# An antibody Fv against a bacterial anti-sigma factor antagonist

The target is a bacterial anti-sigma factor antagonist: MTEDTSAVQLEKISPGHYILKGQLSFKSVPEFWTKNREVFFADKSDSLDIDLSQLGRSDSSGLALLVEWYREAEMQNKKITFFNLPSQMYDIARISGLNDVLPLALRSS

The starting Fv, numbered sequentially along each chain: VH: EVQLVESGGGLVQPGGSLRLSCAASGFNLRFDLIHWVRQAPGKGLEWVARIFSRRGKIRYADSVKGRFTISADTSKNTAYLQMNSLRAEDTAVYYCSRQPLLLYFRFDVWGQGTLVTVSS VL: DIQMTQSPSSLSASVGDRVTITCRASQDIYFFLAWYQQKPGKAPKLLIYSFDKLASGVPSRFSGSRSGTDFTLTISSLQPEDFATYYCQQVNFASGTFGQGTKVEIK

Computed backbone of the complex, before any changes:
Amino acid sequence: MTEDTSAVQLEKISPGHYILKGQLSFKSVPEFWTKNREVFFADKSDSLDIDLSQLGRSDSSGLALLVEWYREAEMQNKKITFFNLPSQMYDIARISGLNDVLPLALRSS
Amino acid sequence: EVQLVESGGGLVQPGGSLRLSCAASGFNLRFDLIHWVRQAPGKGLEWVARIFSRRGKIRYADSVKGRFTISADTSKNTAYLQMNSLRAEDTAVYYCSRQPLLLYFRFDVWGQGTLVTVSS
Amino acid sequence: DIQMTQSPSSLSASVGDRVTITCRASQDIYFFLAWYQQKPGKAPKLLIYSFDKLASGVPSRFSGSRSGTDFTLTISSLQPEDFATYYCQQVNFASGTFGQGTKVEIK
């Protein structure tokens, strides 16, 4: 049981604007996605901004989450942007070529 | 029901050009990555190029960079490989393949291939 | 640049044999590895992705494993339809580097 999912939390700041907190891992990512997917995409906003500035250390499972999130958003005609990807995570994204695929930005407006 | 069909192969002289097509059906190629992979007679598989049409992102193998151009026409659900300045070593069966936009990376759908022969 | 070194280049085996094929990456590629089967005159067919996940419709006699940068494809009991050439591939969103192939022939 990972009710101490303080490792990963999604906080809604306003419609279409979220902050992701905690540590993404092979254990926490699937549970996070299962619990949050439907609620997140029930948001009526056409554009979804996800602030990653408060993520802790993450492995490739964190990038897996971002890929799944992006794919789902595209299939539902929602624009998604991931802001402030931690530099270590961005380096892994660049090596894997995900920086060509994921909608990454440094700071919203 | 998901399919890729290559066409446009043939015999061409060194220095010549050919344009290959990869027609997709059963999915919208705009949202996945499309790759070209080639196989010279009796040899192994060699990755050539990739396009992600949704973001307009393109990559090439060093062996073809500057000579080949990958593109897509999403209204026709078709990807293309324009091959210029062809050399004998470009002789191969050319496959197009789909990489779905998923973390578990794989080329899950392949076309039947189209033969390009570069010979005098 | 990532090199994928596949071994052996060929092997002979009988129906019922356990066959193992190894692929070594020149650097850490995480789980970004796939295995393909190719028969003469046909396109490659995906067998395994993410080093150990079976593709749809692939028999359970096929399995994959990883130890560091060494990846192994195993066929637990070789069947007549398994005589083919097998390729490993390091695959990500930038490119996909193939090993040179392993031809599995009937003894």

Every structure and binding outcome here is computed, and none is measured.

## The rim of the interface and CDR-H2

The first variant is VL Y30→K, at a CDR-L1 tyrosine that only grazes target I92. It ranks level with the starting design, which remains the incumbent. The lysine finds no lasting partner, and the tyrosine probably has little to lose at this stage.

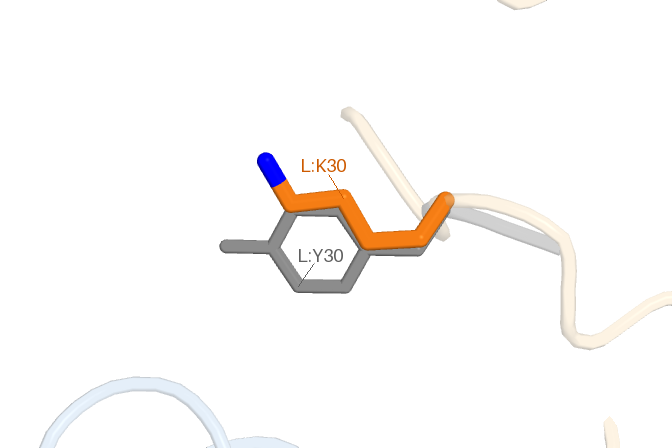
VL Y30→K, with the old side chain in gray and the new in orange; target residues, blue in the close-ups, are too distant to appear here. Only one of the repeated predictions is pictured each time, with dashes for its possible hydrogen bonds; only those that persist from model to model count as bonds in the text.

VH L102→N replaces a CDR-H3 leucine that brushes target V67, E68 and R71. The modelled interface improves, and this variant becomes the incumbent. The asparagine keeps only a light touch on V67, so its contacts do not explain the gain. A polar side chain may simply suit a poorly buried position.

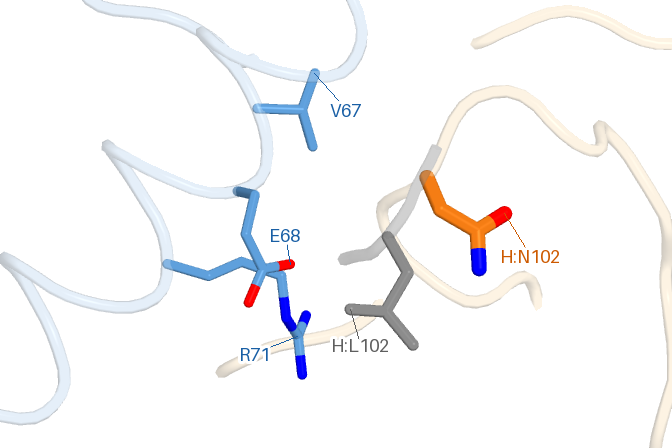
VH L102→N beside target V67, E68 and R71.

In CDR-H2, VH I58→T alters a residue with no stable contact to the target. The ranking is essentially unchanged, and the incumbent stays. Threonine does not engage the target either, which is probably why the swap matters little.

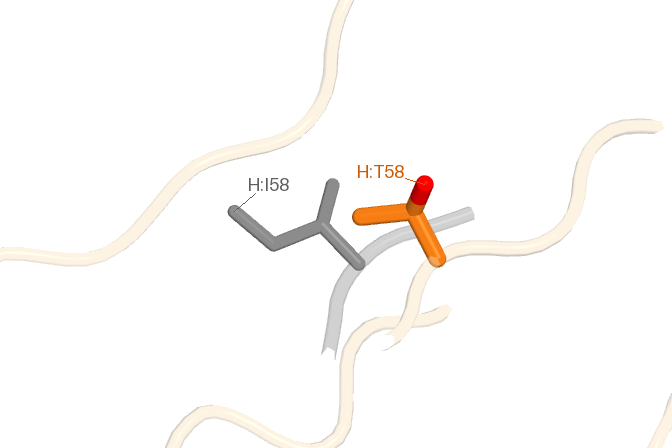
VH I58→T, with no target residue near enough to show.

VH R55→Y replaces an arginine that lies against target Y70 and P103 and hydrogen-bonds to the backbone of target L102. The modelled interaction gets weaker. Tyrosine meets target Y70 and E74 and hydrogen-bonds to the latter, but lets go of L102 and P103. The new bond apparently cannot replace the arginine's hold on that loop.

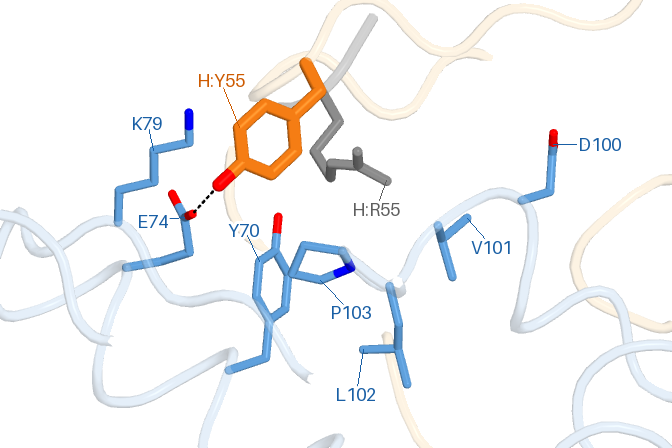
VH R55→Y among target residues including Y70, E74, L102 and P103.

## CDR-H3 and the helical surface around target V67

VH L103→G removes a side chain that rests on target L63, A64 and L98. The variant ranks about even with the incumbent and is not kept. Glycine only skims target A64, V67 and E68. Either the leucine contributes little, or new packing elsewhere, such as VH R50 and K57 against target D100, offsets its loss.

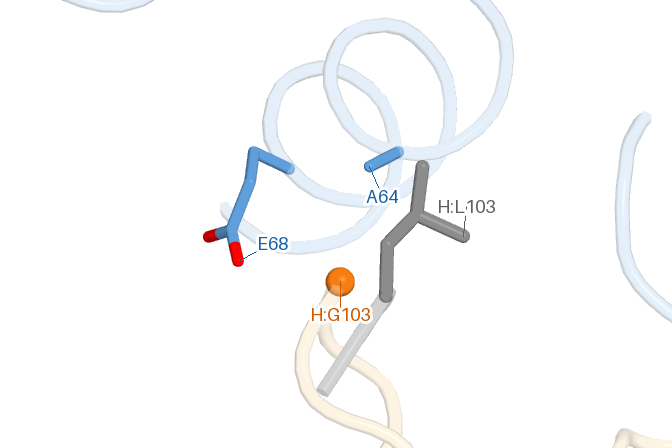
VH L103→G near target A64 and E68.

VH L103→Y puts an aromatic ring in place of the same leucine on target L63, A64 and L98. This variant ranks higher and takes over as the incumbent. Tyrosine spreads across target S60, L63, A64, V67 and S96 and hydrogen-bonds to S96, while VL Y30, F31 and F32 settle against target I92. The site seems to tolerate a missing side chain but reward one that covers more surface.

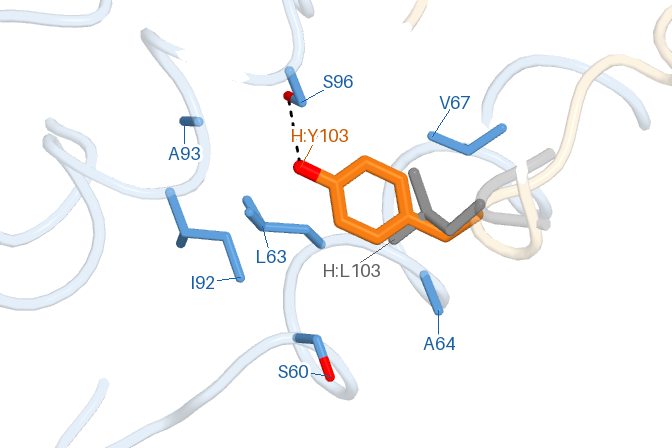
VH L103→Y with target residues including S60, L63, A64, V67 and S96.

VH L101→N changes a leucine nestled among target V67, Y70 and V101. The modelled interface deteriorates sharply. The new residue makes a backbone hydrogen bond to target R71 but loses the leucine's packing. Asparagine is similar in size, so the likely problem is a polar amide facing a hydrophobic patch.

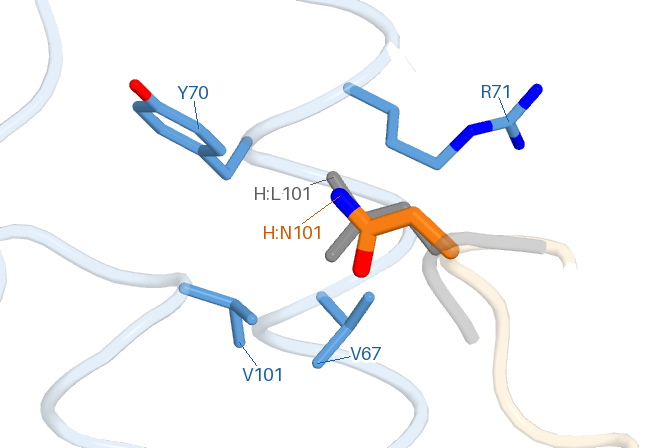
VH L101→N facing target V67, Y70, R71 and V101.

VH L101→I offers an isomer of leucine to the same patch of target V67, Y70 and V101. It ranks lower, though the drop is smaller than with asparagine. Isoleucine retains V101 and engages target R71 through packing and a backbone hydrogen bond, but loses V67 and Y70. Shape appears to matter as well as hydrophobicity, since isoleucine branches closer to the backbone.

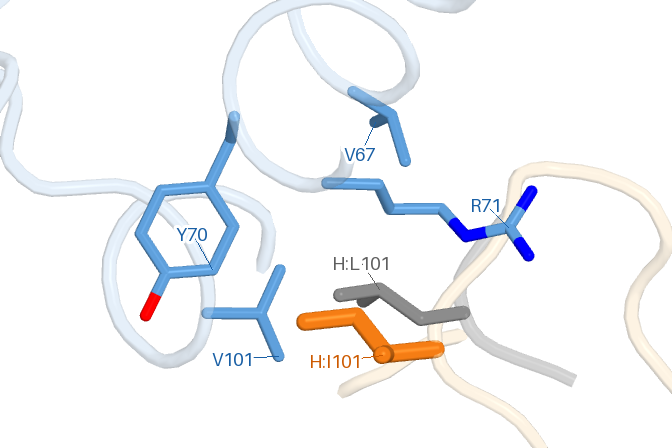
VH L101→I facing target V67, Y70, R71 and V101.

## The VL loops and the patch around target E74

The next variant combines VH R54→K / VH R55→Y / VH L101→E / VL F93→W. In the incumbent, VH R54 forms a salt bridge with target E74, VH R55 holds target Y70, V101 and L102, and VH L101 fills the hydrophobic patch. VL F93 covers target V67, G97, L98 and V101, with a backbone-to-backbone hydrogen bond to S96.

The combination ranks far lower, and its pose is too uncertain for contacts to be read. A charge in the hydrophobic patch is a plausible cause, and VH R55→Y is unfavorable alone, but the blame cannot be apportioned.

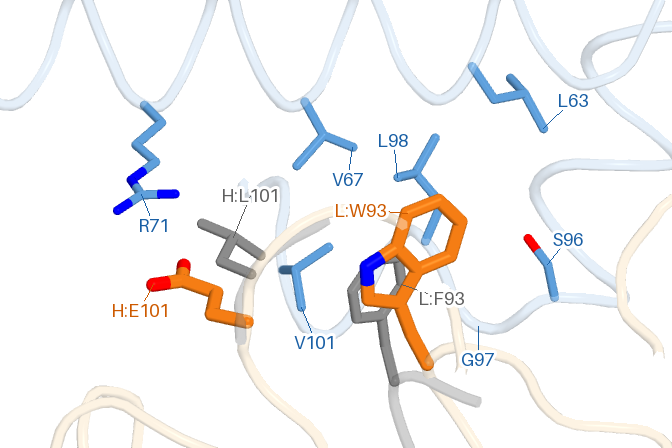
VL F93→W and VH L101→E with target residues including V67, R71, L98 and V101.

Another combination is VH R54→S / VH R106→Y / VL F32→Y / VL F93→Y. Beforehand, VH R54 pairs with target E74, VH R106 has no regular target partner, VL F32 lies on target I92, I95 and S96, and VL F93 sits over target V67, G97, L98 and V101.

The modelled interaction gets stronger, and all four mutations pass into the incumbent. VL Y32 keeps target I95 and S96, while VL Y93 keeps target G97, L98, V101 and the backbone bond to S96. VH S54 gives up the salt bridge, and VH Y106 stays off the target. Elsewhere, VH R55 adds packing on target L102, and VH Y103 loses its hydrogen bond to target S96. These contacts offer no clear explanation, and no single mutation can take the credit.

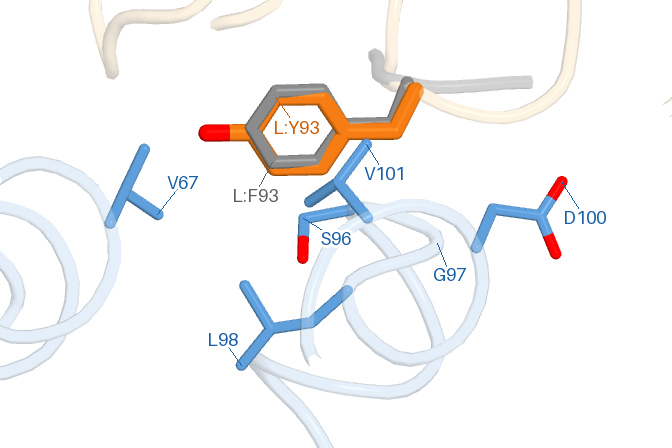
VL F93→Y with target V67, S96, G97, L98, D100 and V101.

VH F31→V shrinks a CDR-H1 residue that leans on target E74 and M75. The modelled interface is about as good as before, and the incumbent keeps its phenylalanine. Valine reaches the same residues, suggesting that this contact does not need a ring.

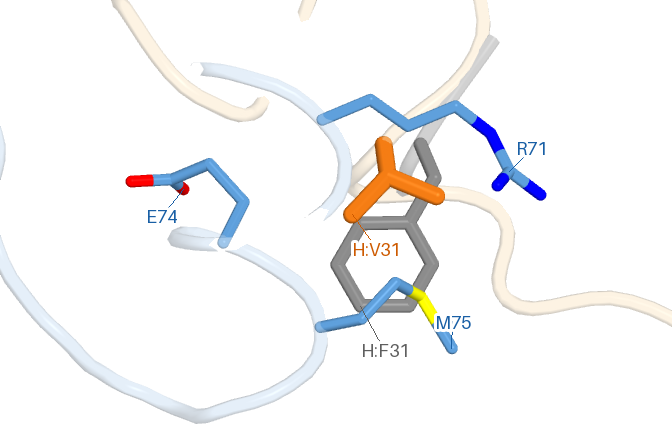
VH F31→V beside target R71, E74 and M75.

VH N102→P / VL Y30→N / VL F31→I / VL Y32→F alters CDR-H3 and CDR-L1 together. VH N102 and VL F31 lightly touch target V67 and S60, respectively. Both VL tyrosines rest on target I95, and VL Y32 also meets target S96.

This variant ranks lower. The proline presses against target A64, V67 and E68, but VL F32 shifts to target S60 and S61, VL N30 just reaches target D59, and VL I31 has no steady contact. VH L101 and Y103 also lose some packing. The shift of CDR-L1 away from target I95 may contribute, whichever mutation drives it.

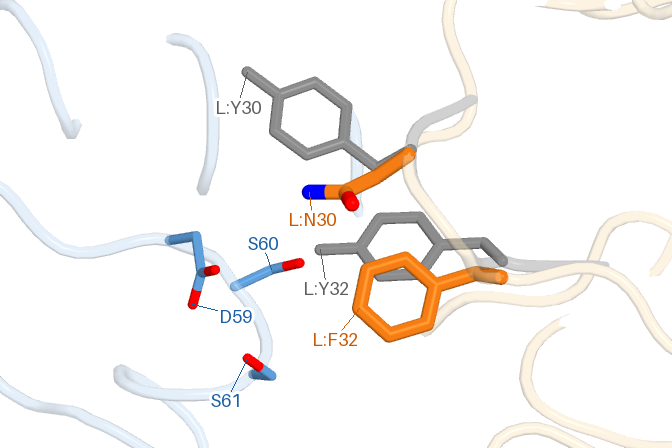
VL Y32→F and VL Y30→N near target D59, S60 and S61.

In VH L101→M / VL I29→Y / VL Y32→N / VL Y93→T, only VL I29 starts without a target partner. VH L101 contacts target V67, Y70, R71 and V101, and the two VL tyrosines together cover target I95 through L98 as well as V101.

The modelled interface deteriorates. Methionine preserves the leucine's contacts and VL Y29 reaches target I95, but VL N32 and T93 hardly meet the target. The hydrogen bonds from VL 92 and 93 to the target backbone disappear. Removing the two rings is a likely cause, although this variant does not isolate it.

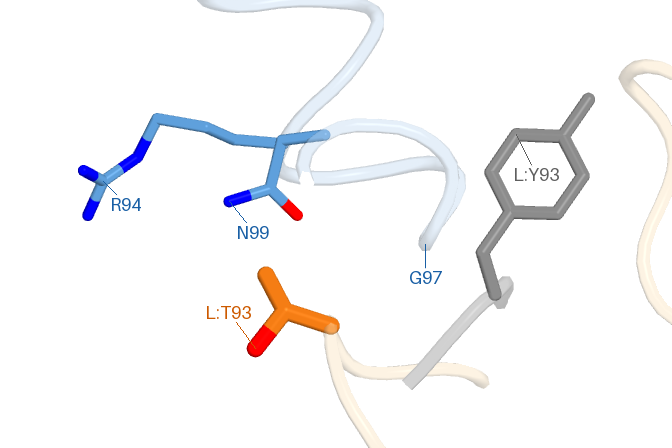
VL Y93→T near target R94, G97 and N99.

## The target segment from I95 to P103

VH R55→W replaces an arginine that now lies along target Y70, V101, L102 and P103 and hydrogen-bonds to the backbone of N99 and L102. The modelled interaction gets much weaker. Tryptophan still covers target V101 through P103 and bonds to the V101 backbone, but Y70 and the original hydrogen bonds are lost. Together with the tyrosine result, this suggests that the loop suits a flexible side chain able to donate hydrogen bonds in several directions.

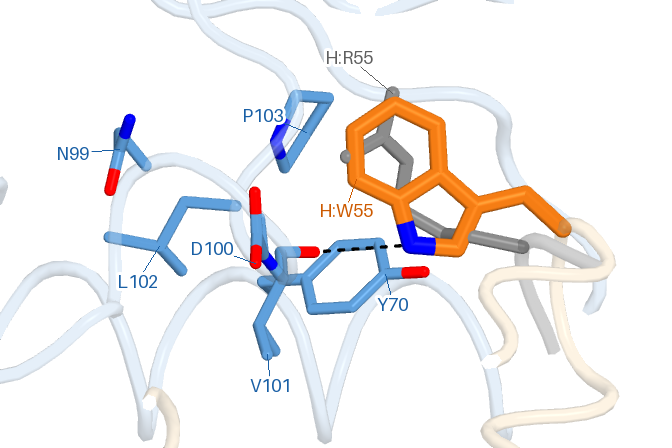
VH R55→W with target Y70 and N99 through P103.

VH F52→W enlarges a ring that sits against target Y70 and V101. The variant falls far below the incumbent. Tryptophan touches the same residues, and VH R55 loses its packing on target L102. Crowding is possible, but the contacts do not account for so large a drop.

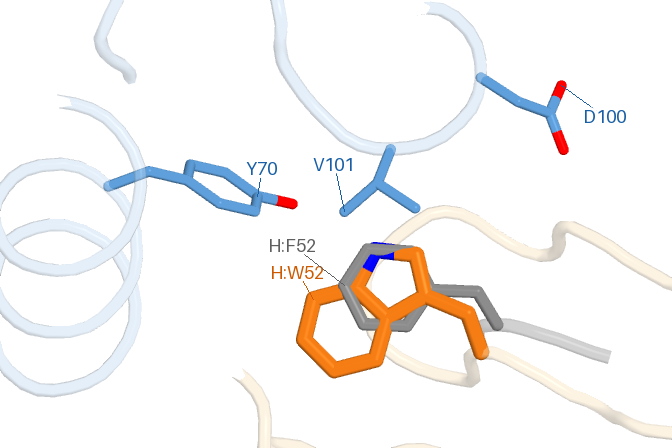
VH F52→W beside target Y70, D100 and V101.

VH L33→Y changes another neighbor of target V101, this time in CDR-H1. Here the modelled interface deteriorates markedly. Tyrosine still meets V101, but VH R50 loses its salt bridge with target D100, and VH R55 no longer packs against target L102. The added bulk may displace these nearby arginines.

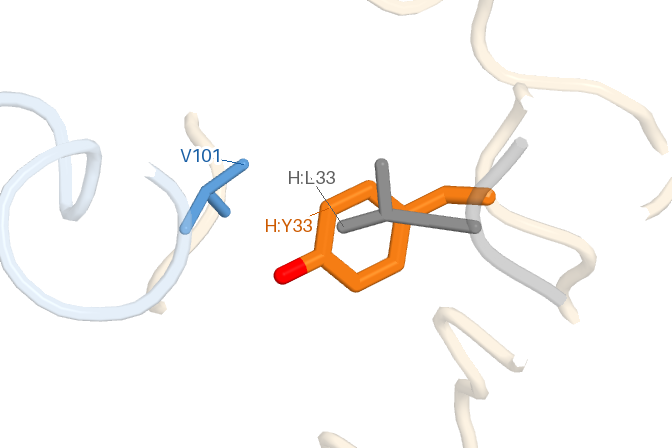
VH L33→Y beside target V101.

VL N92→F replaces a CDR-L3 asparagine that hydrogen-bonds to the backbone of target I95 and touches S96. It ranks far lower. Phenylalanine contacts both residues, but its side chain cannot make that bond. Despite some new contacts elsewhere, VL Y30 and Y32 lose target I95, and VH D32 loses its salt bridge with target R71. The small amide probably helps position the VL loops.

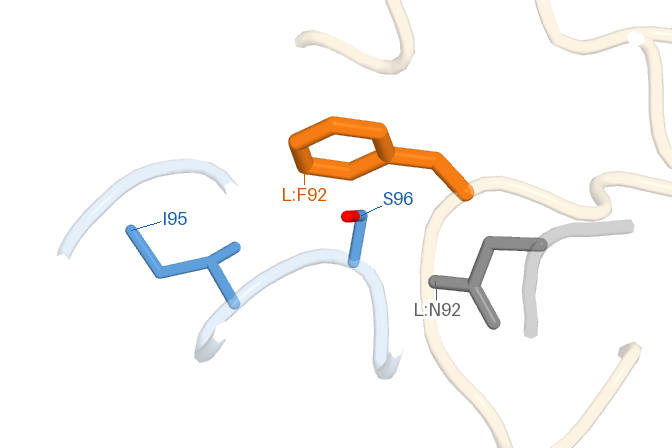
VL N92→F beside target I95 and S96.

VH F52→R / VH Y103→F / VL I29→V / VL Y30→W spans both chains. In the incumbent, VH F52 meets target Y70 and V101, VH Y103 covers target S60, L63 and A64, VL Y30 rests on target I95, and VL I29 has no lasting contact.

The variant ranks much lower, with no reliable placement on the target. A charge at the hydrophobic VH 52 site is a reasonable suspect, but the mutations cannot be separated.

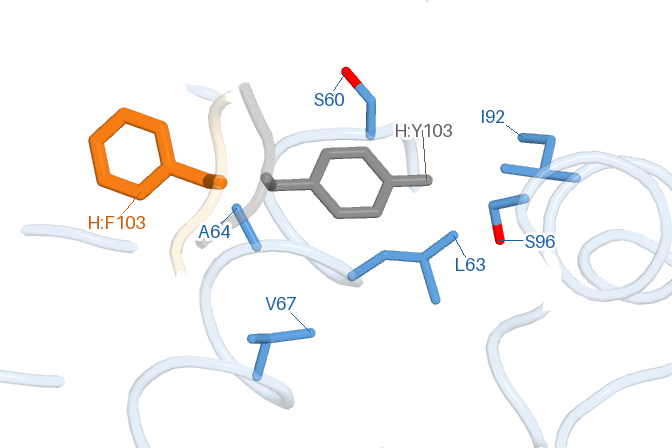
VH Y103→F overlaid on the incumbent's pose, with target residues including S60, L63, A64 and S96.

## The interface as a whole

The best design carries VH R54→S / VH L102→N / VH L103→Y / VH R106→Y / VL F32→Y / VL F93→Y. It ranks far higher than the starting Fv, and its interface is predicted with moderate confidence.

Its sequence is: VH: EVQLVESGGGLVQPGGSLRLSCAASGFNLRFDLIHWVRQAPGKGLEWVARIFSSRGKIRYADSVKGRFTISADTSKNTAYLQMNSLRAEDTAVYYCSRQPLNYYFYFDVWGQGTLVTVSS VL: DIQMTQSPSSLSASVGDRVTITCRASQDIYFYLAWYQQKPGKAPKLLIYSFDKLASGVPSRFSGSRSGTDFTLTISSLQPEDFATYYCQQVNYASGTFGQGTKVEIK

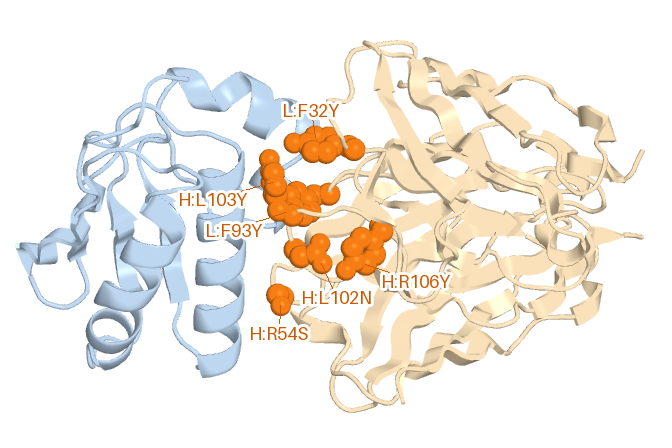
The whole final complex, with the target in pale blue, the binder in pale orange and side chains that differ from the start as orange spheres.

The predictions favor a closely fitted hydrophobic center over target V67, Y70 and V101, built from leucine at VH 101, phenylalanine at VH 52 and leucine at VH 33. Tyrosine at VH 103 extends the packing to target S60, L63 and A64.

They also favor hydrogen bonds to the target backbone, made by arginine at VH 55, asparagine at VL 92 and the main chain of VL 93. Aromatic rings at VL 32 and 93 appear useful, though the evidence comes only from combined mutations. Salt bridges surround this center in the model, from VH R30 to target E74, VH D32 to target R71, and VH R50 and R59 to target D100, but their individual worth is untested.

There is more freedom at VH 31, VH 58 and perhaps VL 30, and the lightly engaged VH 102 does better as asparagine than as leucine. For predicted binding, the changes to avoid are a polar or β-branched residue at VH 101, extra bulk at VH 33 or 52, and an aromatic ring in place of the hydrogen-bonding side chains at VH 55 and VL 92.